# Substitutions in an antibody Fv modelled against a helix-turn-helix protein

The target is a sigma factor-like helix-turn-helix DNA-binding protein from Metamycoplasmataceae, possibly a single domain of it. The modelled site is mostly helical and lies mainly in the two terminal regions of the chain.

Target sequence: MKNKNTSLELREEYIKVFQKYSHVLTQNQYQIFHLYYIEDLSLSEIANILATTRANVHDTLTKARNNLKPFLFIE

Starting Fv: VH: QVQLVQSGAEVKKPGASVKVSCKASGYTFTRHAINWVRQATGQGLEWMGGMLPKYGVAGYAQKFQGRVTMTTNTAISTAYMELSSLRSEDTAVYYCVRESYDFSDDSVSSYLDPWGQGTLVTVSS VL: QSVLTQPPSASGTPGQRVTISCSGSSSNIGSNYVSWYQQLPGTAPKLLIYSNNKRPSGVPDRFSGSKSGTSASLAIGGLQSEDEADYYCAATDDSGIFAVVFGGGTRLTVL

The two are predicted to dock like this:
Amino acid sequence: MKNKNTSLELREEYIKVFQKYSHVLTQNQYQIFHLYYIEDLSLSEIANILATTRANVHDTLTKARNNLKPFLFIE
Amino acid sequence: QVQLVQSGAEVKKPGASVKVSCKASGYTFTRHAINWVRQATGQGLEWMGGMLPKYGVAGYAQKFQGRVTMTTNTAISTAYMELSSLRSEDTAVYYCVRESYDFSDDSVSSYLDPWGQGTLVTVSS
Amino acid sequence: QSVLTQPPSASGTPGQRVTISCSGSSSNIGSNYVSWYQQLPGTAPKLLIYSNNKRPSGVPDRFSGSKSGTSASLAIGGLQSEDEADYYCAATDDSGIFAVVFGGGTRLTVL
């Protein structure tokens, strides 16, 4: 998914838009996004903490990113 | 008048590569994702991948991983899709399409508008 | 093999109402907005419906969309001969930030 040359820039931009536009996320999406991007946890670590599957964490994180994606272009 | 104008039709032999261009106008190129969708004759639409021009980031459908590369030249508002190791089943019309966004609701909606005119790529021996 | 399921064909006579179904899953239609595209023969697809039920400028109000659970529906009222086309549903899929899934398409014939 991520291009290695630009992944740090995209990560920083997602963090910026999250801080401003997180109201578009459900509570579960917010929590998983925060654990992944702010707390820098792996998908497996998040799944263990939340007593769920890695696949569920991946899908929830993807939905959170899709909800935030348009705001990357505004900022 | 947002517009996507694609390069002309191509005839290729199996094993070759093709690179289709898509020039955007009428909007800020870096503010929208670009998607590529193909359609074989008499068949449905098949998503190939998408691209964030602002960040140089692409994501590809698993079927095309390893054969497709999507790039942009933001200075000329142009997107490119290159498909390698062509086979006869790659004969199709290839569309570029802009991703658009609706911010009206609590969640953001994405949809595809406008579409380029399409580029026929014919792969024959 | 399309990810979203549509009937391969539909038909009606002028003036009638026709519906076209689109069935998906919780990872696409169930969690994300649906859009519909009209493709006239020999042309590129054109946006017909976005955000489940909204019409872009220039699309007549006889076209309407709806979504319930993991399914979506396009309704065409007051059917006209110019409506003869292929119709595709689409949605984002939660498998990736770029992942778009399409229905297999429905060929509408106006009798």

Numbering is sequential along each chain. Binder residues are labelled VH or VL, and unlabelled residues belong to the target. All structures and binding effects here come from computation, not experiment. Each mutant is built on the reference, the highest-ranked design at that point, and compared with it.

## CDR-L3 near T62 and K63

Substituting D to N at VL position 94 is predicted to be beneficial. The aspartate lies against K63 and forms a salt bridge with it, whereas the neutral asparagine hydrogen bonds to T62 through its backbone. The hydrogen bond from VL S31 to K63 is also lost. The contacts do not readily explain the gain, but the salt bridge appears dispensable. This mutant becomes the reference.

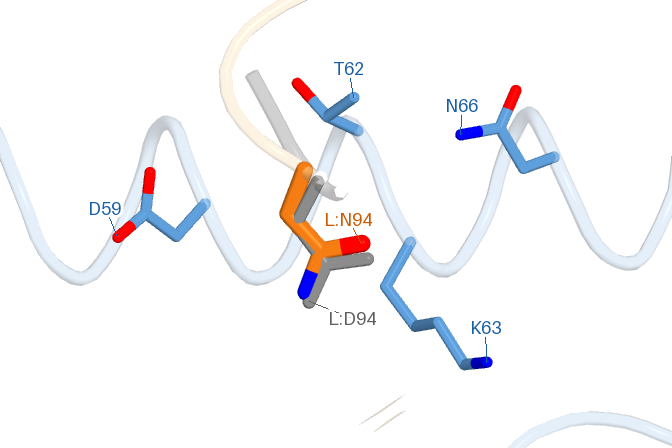
VL D94N is shown with target D59, T62, K63 and N66, with the old side chain gray, the new one orange and target residues blue. In every panel, a dashed line is a polar contact in that particular model; a bond that most other predictions lack is treated as absent in the text.

## The VH loops around K69 and F73

With L to Y at VH position 52, in CDR-H2, the design ranks worse. The leucine sits against L10, K69 and F73, while the mutant cannot be placed reliably on the target. A larger, more rigid ring may not fit among these side chains.

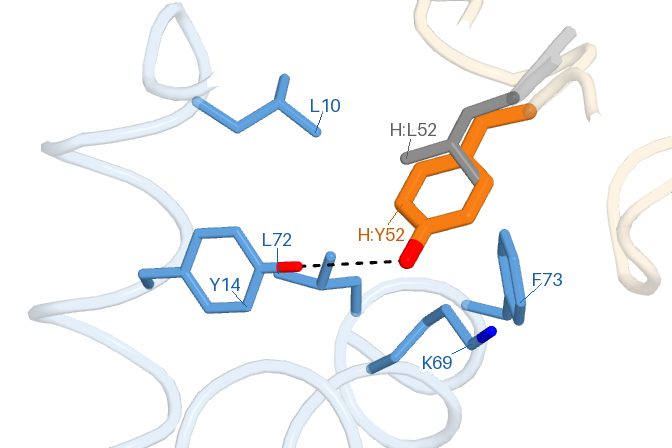
VH L52Y is shown with target L10, Y14, K69, L72 and F73.

The substitution T to W at VH position 30, in CDR-H1, is predicted to be deleterious. The threonine only grazes F73. Tryptophan could in principle stack on that ring, but the modelled complex becomes uncertain, perhaps because this edge lacks room for it.

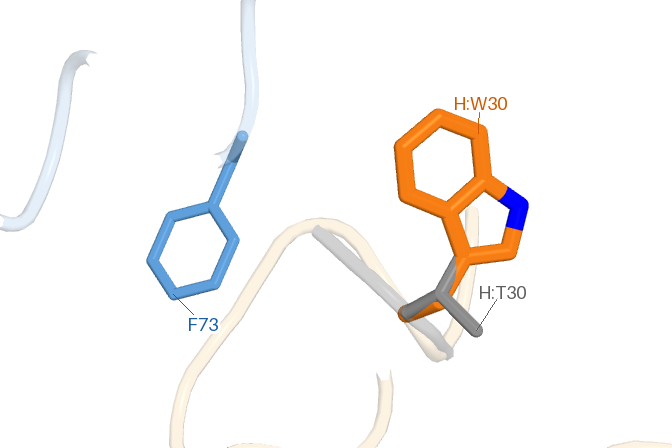
VH T30W is shown with target F73.

Changing Y to L at VH position 101, in CDR-H3, makes binding less likely by the model. The tyrosine rests on P70 and F73, and the leucine mutant has no dependable binding geometry. Proline and phenylalanine both pair well with aromatic rings, which a branched side chain may imitate poorly.

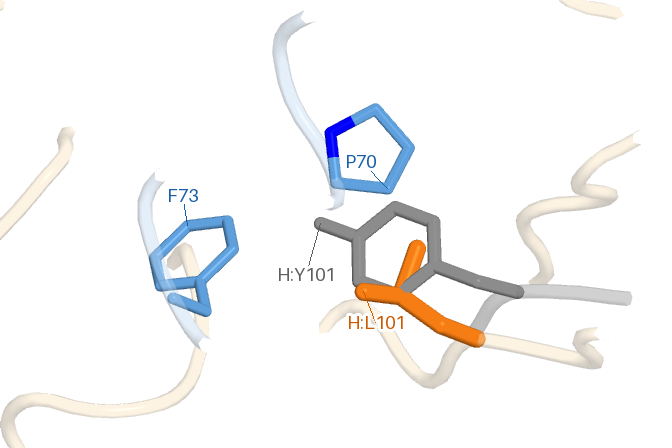
VH Y101L is shown with target P70 and F73.

In the same loop, E to D at VH position 99 ranks far worse. The glutamate forms a salt bridge with K69, and the mutant's placement is uncertain. Aspartate keeps the charge but is one methylene shorter, which suggests that reach matters.

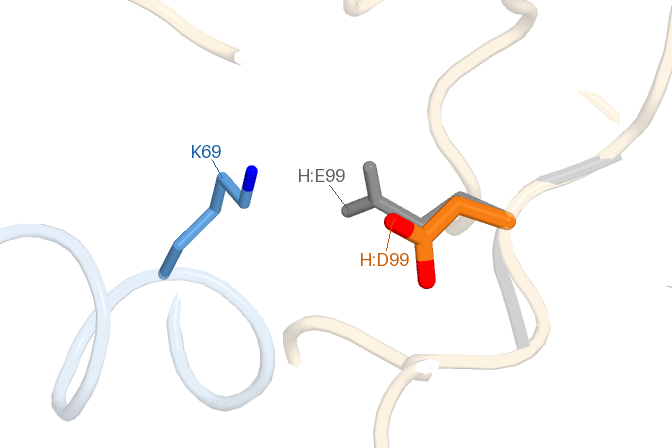
VH E99D, overlaid on the reference pose, is shown with target K69.

The alternative E to S at VH position 99 is predicted to be strongly deleterious. Serine has neither the length nor the charge for the K69 salt bridge, and again no reliable complex emerges. The reference keeps its glutamate.

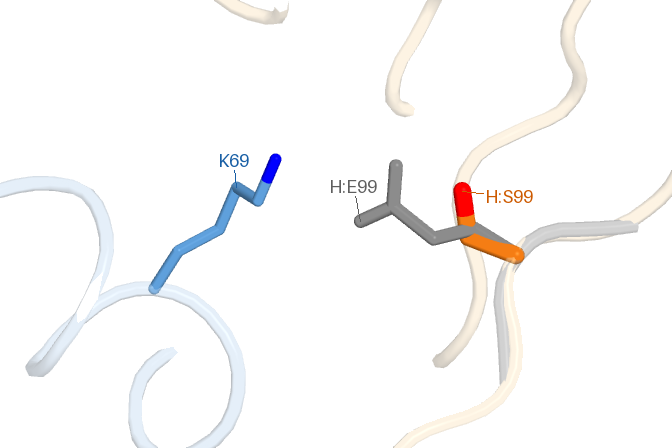
VH E99S, overlaid on the reference pose, is shown with target K69.

## CDR-L3 near R65

The mutant with I to D at VL position 97 is more likely to bind, by the model. In the reference, the isoleucine makes only marginal contact with Y14, T62, R65, N66 and K69. The aspartate forms a salt bridge with R65, while VH K54 gains contact with F73 and VL F98 with K69. An acid plausibly suits this basic patch better than a loosely seated hydrophobe. The substitution is carried forward.

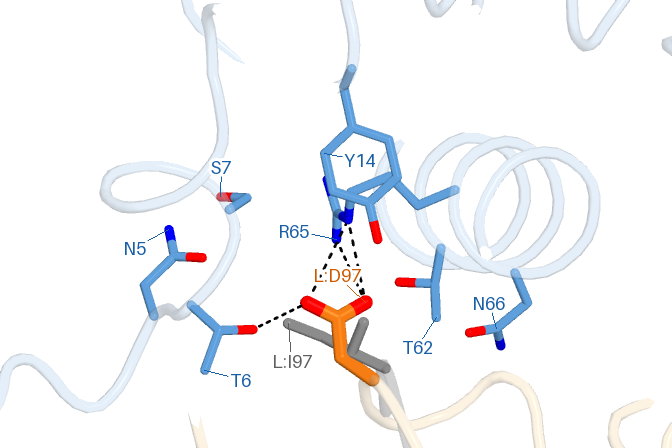
VL I97D is shown with target N5, T6, S7, Y14, T62, R65 and N66.

## CDR-H2, CDR-H3 and CDR-L1

The next mutant combines V to L at VH position 57, F to T at VH position 103, S to Q at VH position 107 and S to T at VL position 31, and it ranks better. The longer VH L57 extends the valine's contact with L10 to T6 and E9. VH Q107 hydrogen bonds to Q29, N67 and the backbone of V24, where serine only brushed N67. VH T103 largely gives up the phenylalanine's packing against P70 and F71. VL T31 keeps a backbone hydrogen bond to K63 but no longer nestles against it.

Elsewhere, VH R31 gains contact with I74, VH Y55 meets F73, and the VH V108 backbone hydrogen bonds to N67. VH L52 and VL F98 lose contact with K69. The longer side chains at VH 57 and 107 may contribute, but no substitution can be credited alone. All four enter the reference.

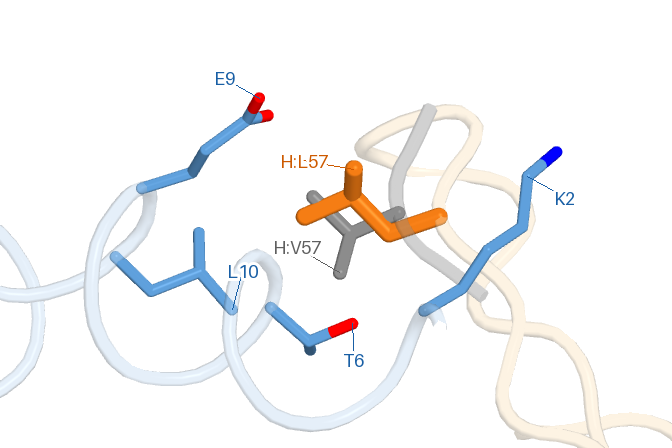
VH V57L is shown with target K2, T6, E9 and L10.

Substituting Y to K at VH position 101 is predicted to be strongly deleterious. The tyrosine now lies against K69, P70 and F73, and the model finds no convincing arrangement for the mutant. As with leucine, the missing ring is a likely cause, and a positive charge beside K69 may add to the cost.

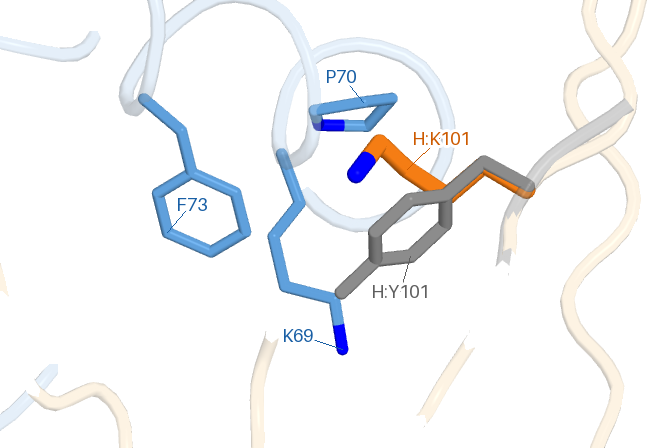
VH Y101K, overlaid on the reference pose, is shown with target K69, P70 and F73.

## CDR-L3 near the target's N terminus

A change of G to D at VL position 96 is predicted to be beneficial. The glycine skims T62, and the aspartate only lightly meets N3, T62 and N66. These contacts do not explain the result, although added negative charge may suit the basic surroundings. This mutant becomes the reference.

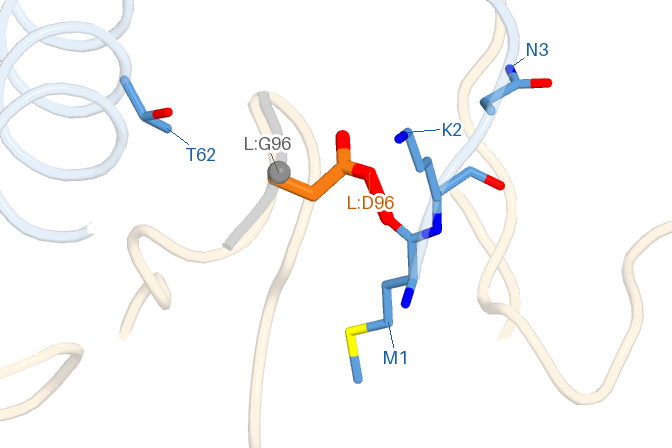
VL G96D is shown with target M1, K2, N3 and T62.

## The VH face and neighbouring CDR-L3

With Y to N at VH position 55, in CDR-H2, binding is much less likely by the model. The tyrosine spans L10, E13, L72 and F73 and hydrogen bonds to the L72 backbone, linking both terminal regions of the target. The mutant has no reliable placement. Asparagine can form hydrogen bonds but is probably too small to cover this surface.

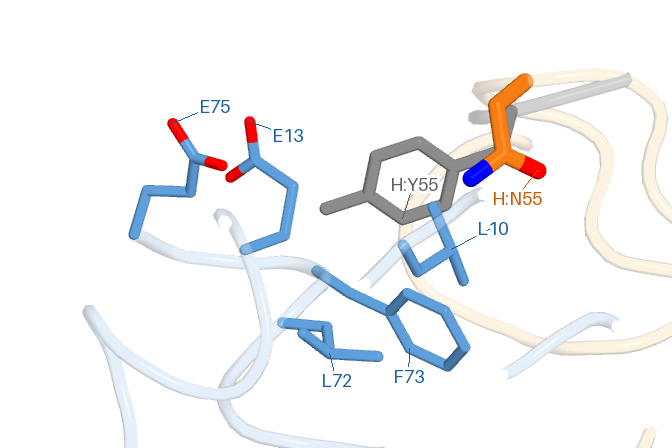
VH Y55N, overlaid on the reference pose, is shown with target L10, E13, L72, F73 and E75.

A mutant carrying R to W at VH position 31, V to F at VH position 108, N to P at VL position 94 and D to E at VL position 97 ranks far worse. In the reference, VH R31 contacts I74, and VH V108 lies against N67 and P70, with a backbone hydrogen bond to N67. VL N94 contacts D59 and bonds to T62 through its backbone, while VL D97 pairs with R65 and hydrogen bonds to T6. The mutant complex is too uncertain to interpret. Added bulk, proline's backbone constraint or the longer acid could each be responsible.

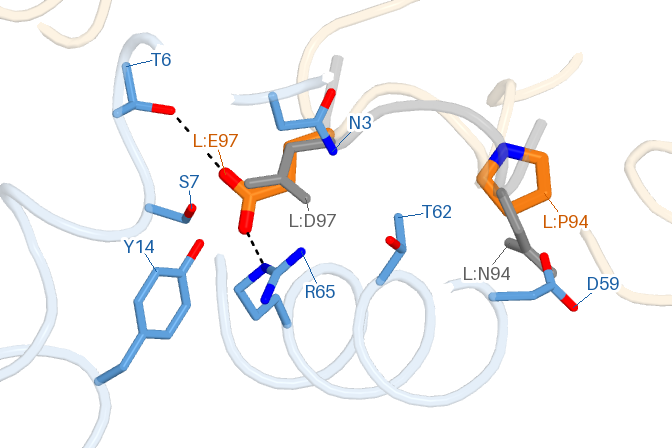
VL D97E and VL N94P are shown with target N3, T6, S7, Y14, D59, T62 and R65.

The substitution L to G at VH position 57 is predicted to be strongly deleterious. The leucine covers E9 and L10, whereas glycine makes no consistent contact. The VH R31 contact with I74, the VH Y55 contact with F73 and the VL D97 hydrogen bond to T6 also disappear. A nonpolar side chain here seems to steady the wider interface.

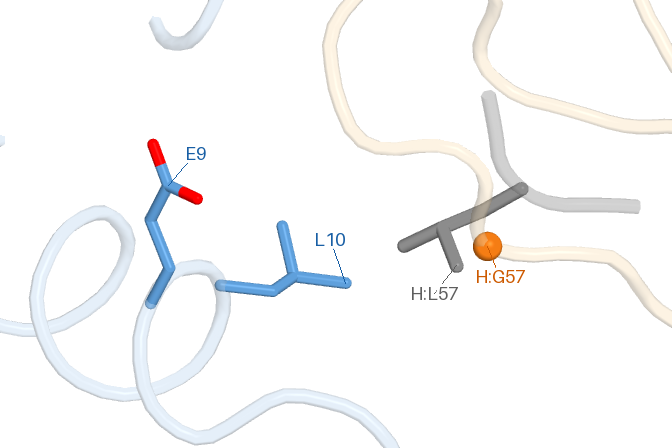
VH L57G is shown with target E9 and L10.

Combining four VH substitutions, R to M at position 31, H to Y at position 32, A to V at position 33 and Y to V at position 101, gives a design that ranks far worse. Originally VH R31 meets I74, VH H32 and VH A33 graze F73, and VH Y101 covers K69, P70 and F73. The mutant cannot be positioned with confidence. Loss of the VH Y101 ring fits the earlier results, but crowding in CDR-H1 cannot be excluded.

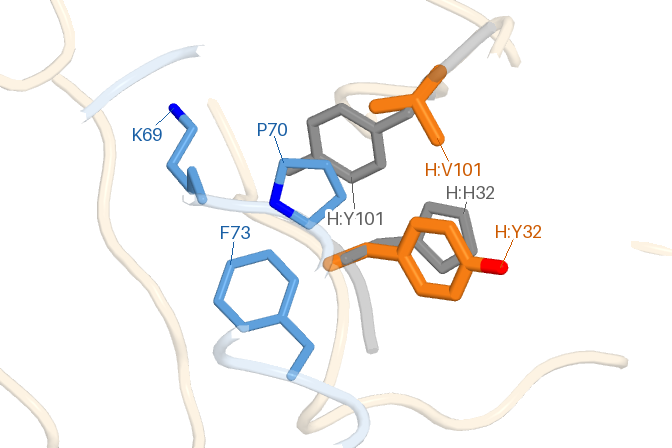
VH Y101V and VH H32Y, overlaid on the reference pose, are shown with target K69, P70 and F73.

On the current reference, Y to L at VH position 101 is predicted to be strongly deleterious. This time the complex can be examined: leucine retains P70 and F73 but loses K69. VH K54 gains a hydrogen bond to the F73 backbone, and VH T103 gains contact with P70. However, VH R31 loses I74, VH Y55 loses F73, and VH Q107 loses its bond to the V24 backbone. The ring may therefore help to position the surrounding loops.

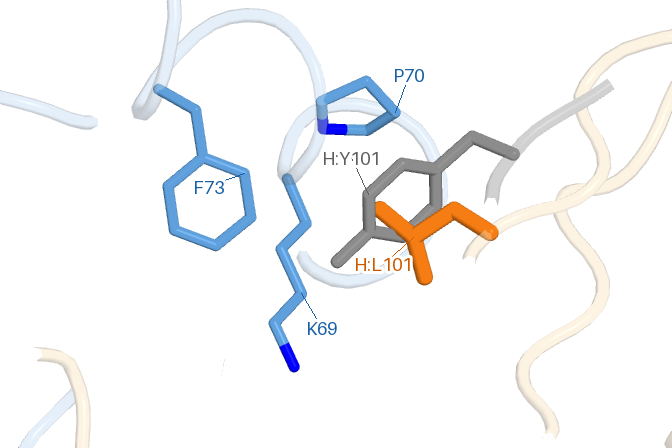
VH Y101L is shown with target K69, P70 and F73.

After E to R at VH position 99, the Fv is far less likely to bind, by the model. The salt-bridge partner of K69 becomes a like charge, and the placement is unreliable. Together with the aspartate and serine mutants, this suggests a need for both negative charge and sufficient length.

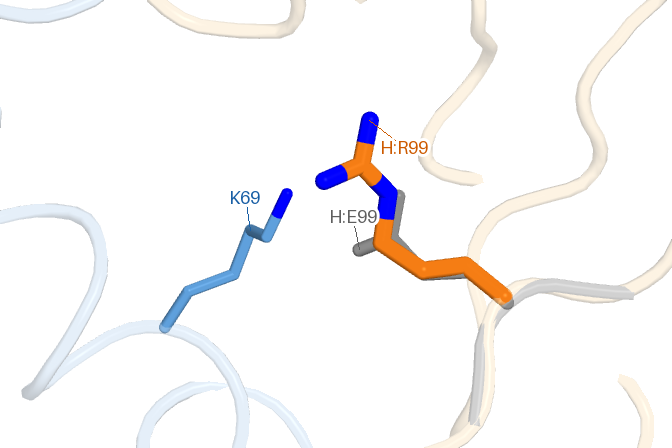
VH E99R, overlaid on the reference pose, is shown with target K69.

## CDR-L1 near K63 and N66

The mutant with N to Y at VL position 32 ranks far worse. The asparagine hydrogen bonds to K63, whereas the tyrosine leans on N66. VL T31 gains packing against K63, but VH Q107 loses its hydrogen bonds to V24, Q29 and N67. The bulky ring may displace the neighbouring CDR-H3.

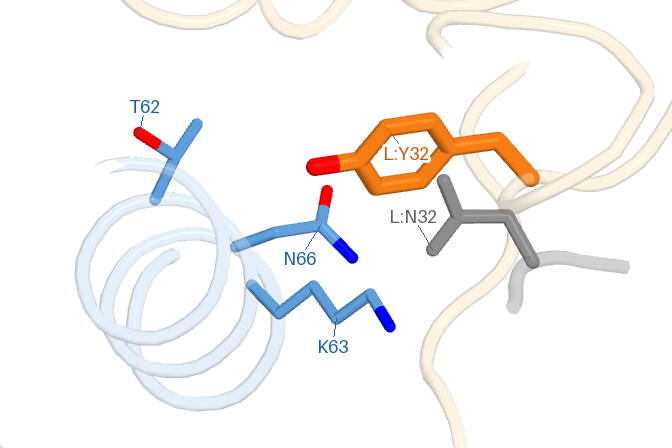
VL N32Y is shown with target T62, K63 and N66.

## The resulting interface

The best design overall carries VH V57L, F103T and S107Q, with VL S31T, D94N, G96D and I97D. It ranks far better than the starting Fv, and its predicted interface is confident.

Final Fv: VH: QVQLVQSGAEVKKPGASVKVSCKASGYTFTRHAINWVRQATGQGLEWMGGMLPKYGLAGYAQKFQGRVTMTTNTAISTAYMELSSLRSEDTAVYYCVRESYDTSDDQVSSYLDPWGQGTLVTVSS VL: QSVLTQPPSASGTPGQRVTISCSGSSSNIGTNYVSWYQQLPGTAPKLLIYSNNKRPSGVPDRFSGSKSGTSASLAIGGLQSEDEADYYCAATDNSDDFAVVFGGGTRLTVL

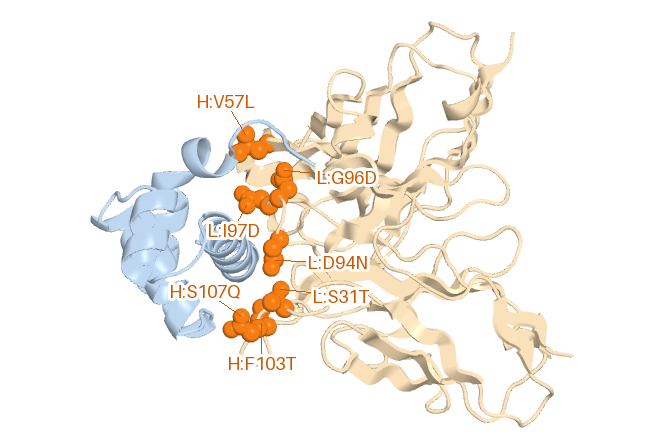
The whole final complex is shown with the target pale blue, the binder pale orange and side chains that differ from the start as orange spheres.

The predictions favor tyrosines at VH 55 and VH 101 and aliphatic side chains at VH 52 and VH 57, covering the largely nonpolar surface of L10, P70, L72 and F73. The target's basic residues call for well-placed acids: glutamate at VH 99 for K69 and aspartate at VL 97 for R65. Aspartate is also favored at VL 96, although neutral asparagine is preferred at VL 94. Asparagine at VL 32 supplies a hydrogen bond to K63, and glutamine at VH 107 reaches V24, Q29 and N67, though its own contribution is not isolated.

The model disfavors replacing either tyrosine with the non-aromatic residues tried, removing the side chain at VH 57, and shortening, neutralizing or reversing the acid at VH 99. It also argues against introducing large rings at VH 30, VH 52 or VL 32.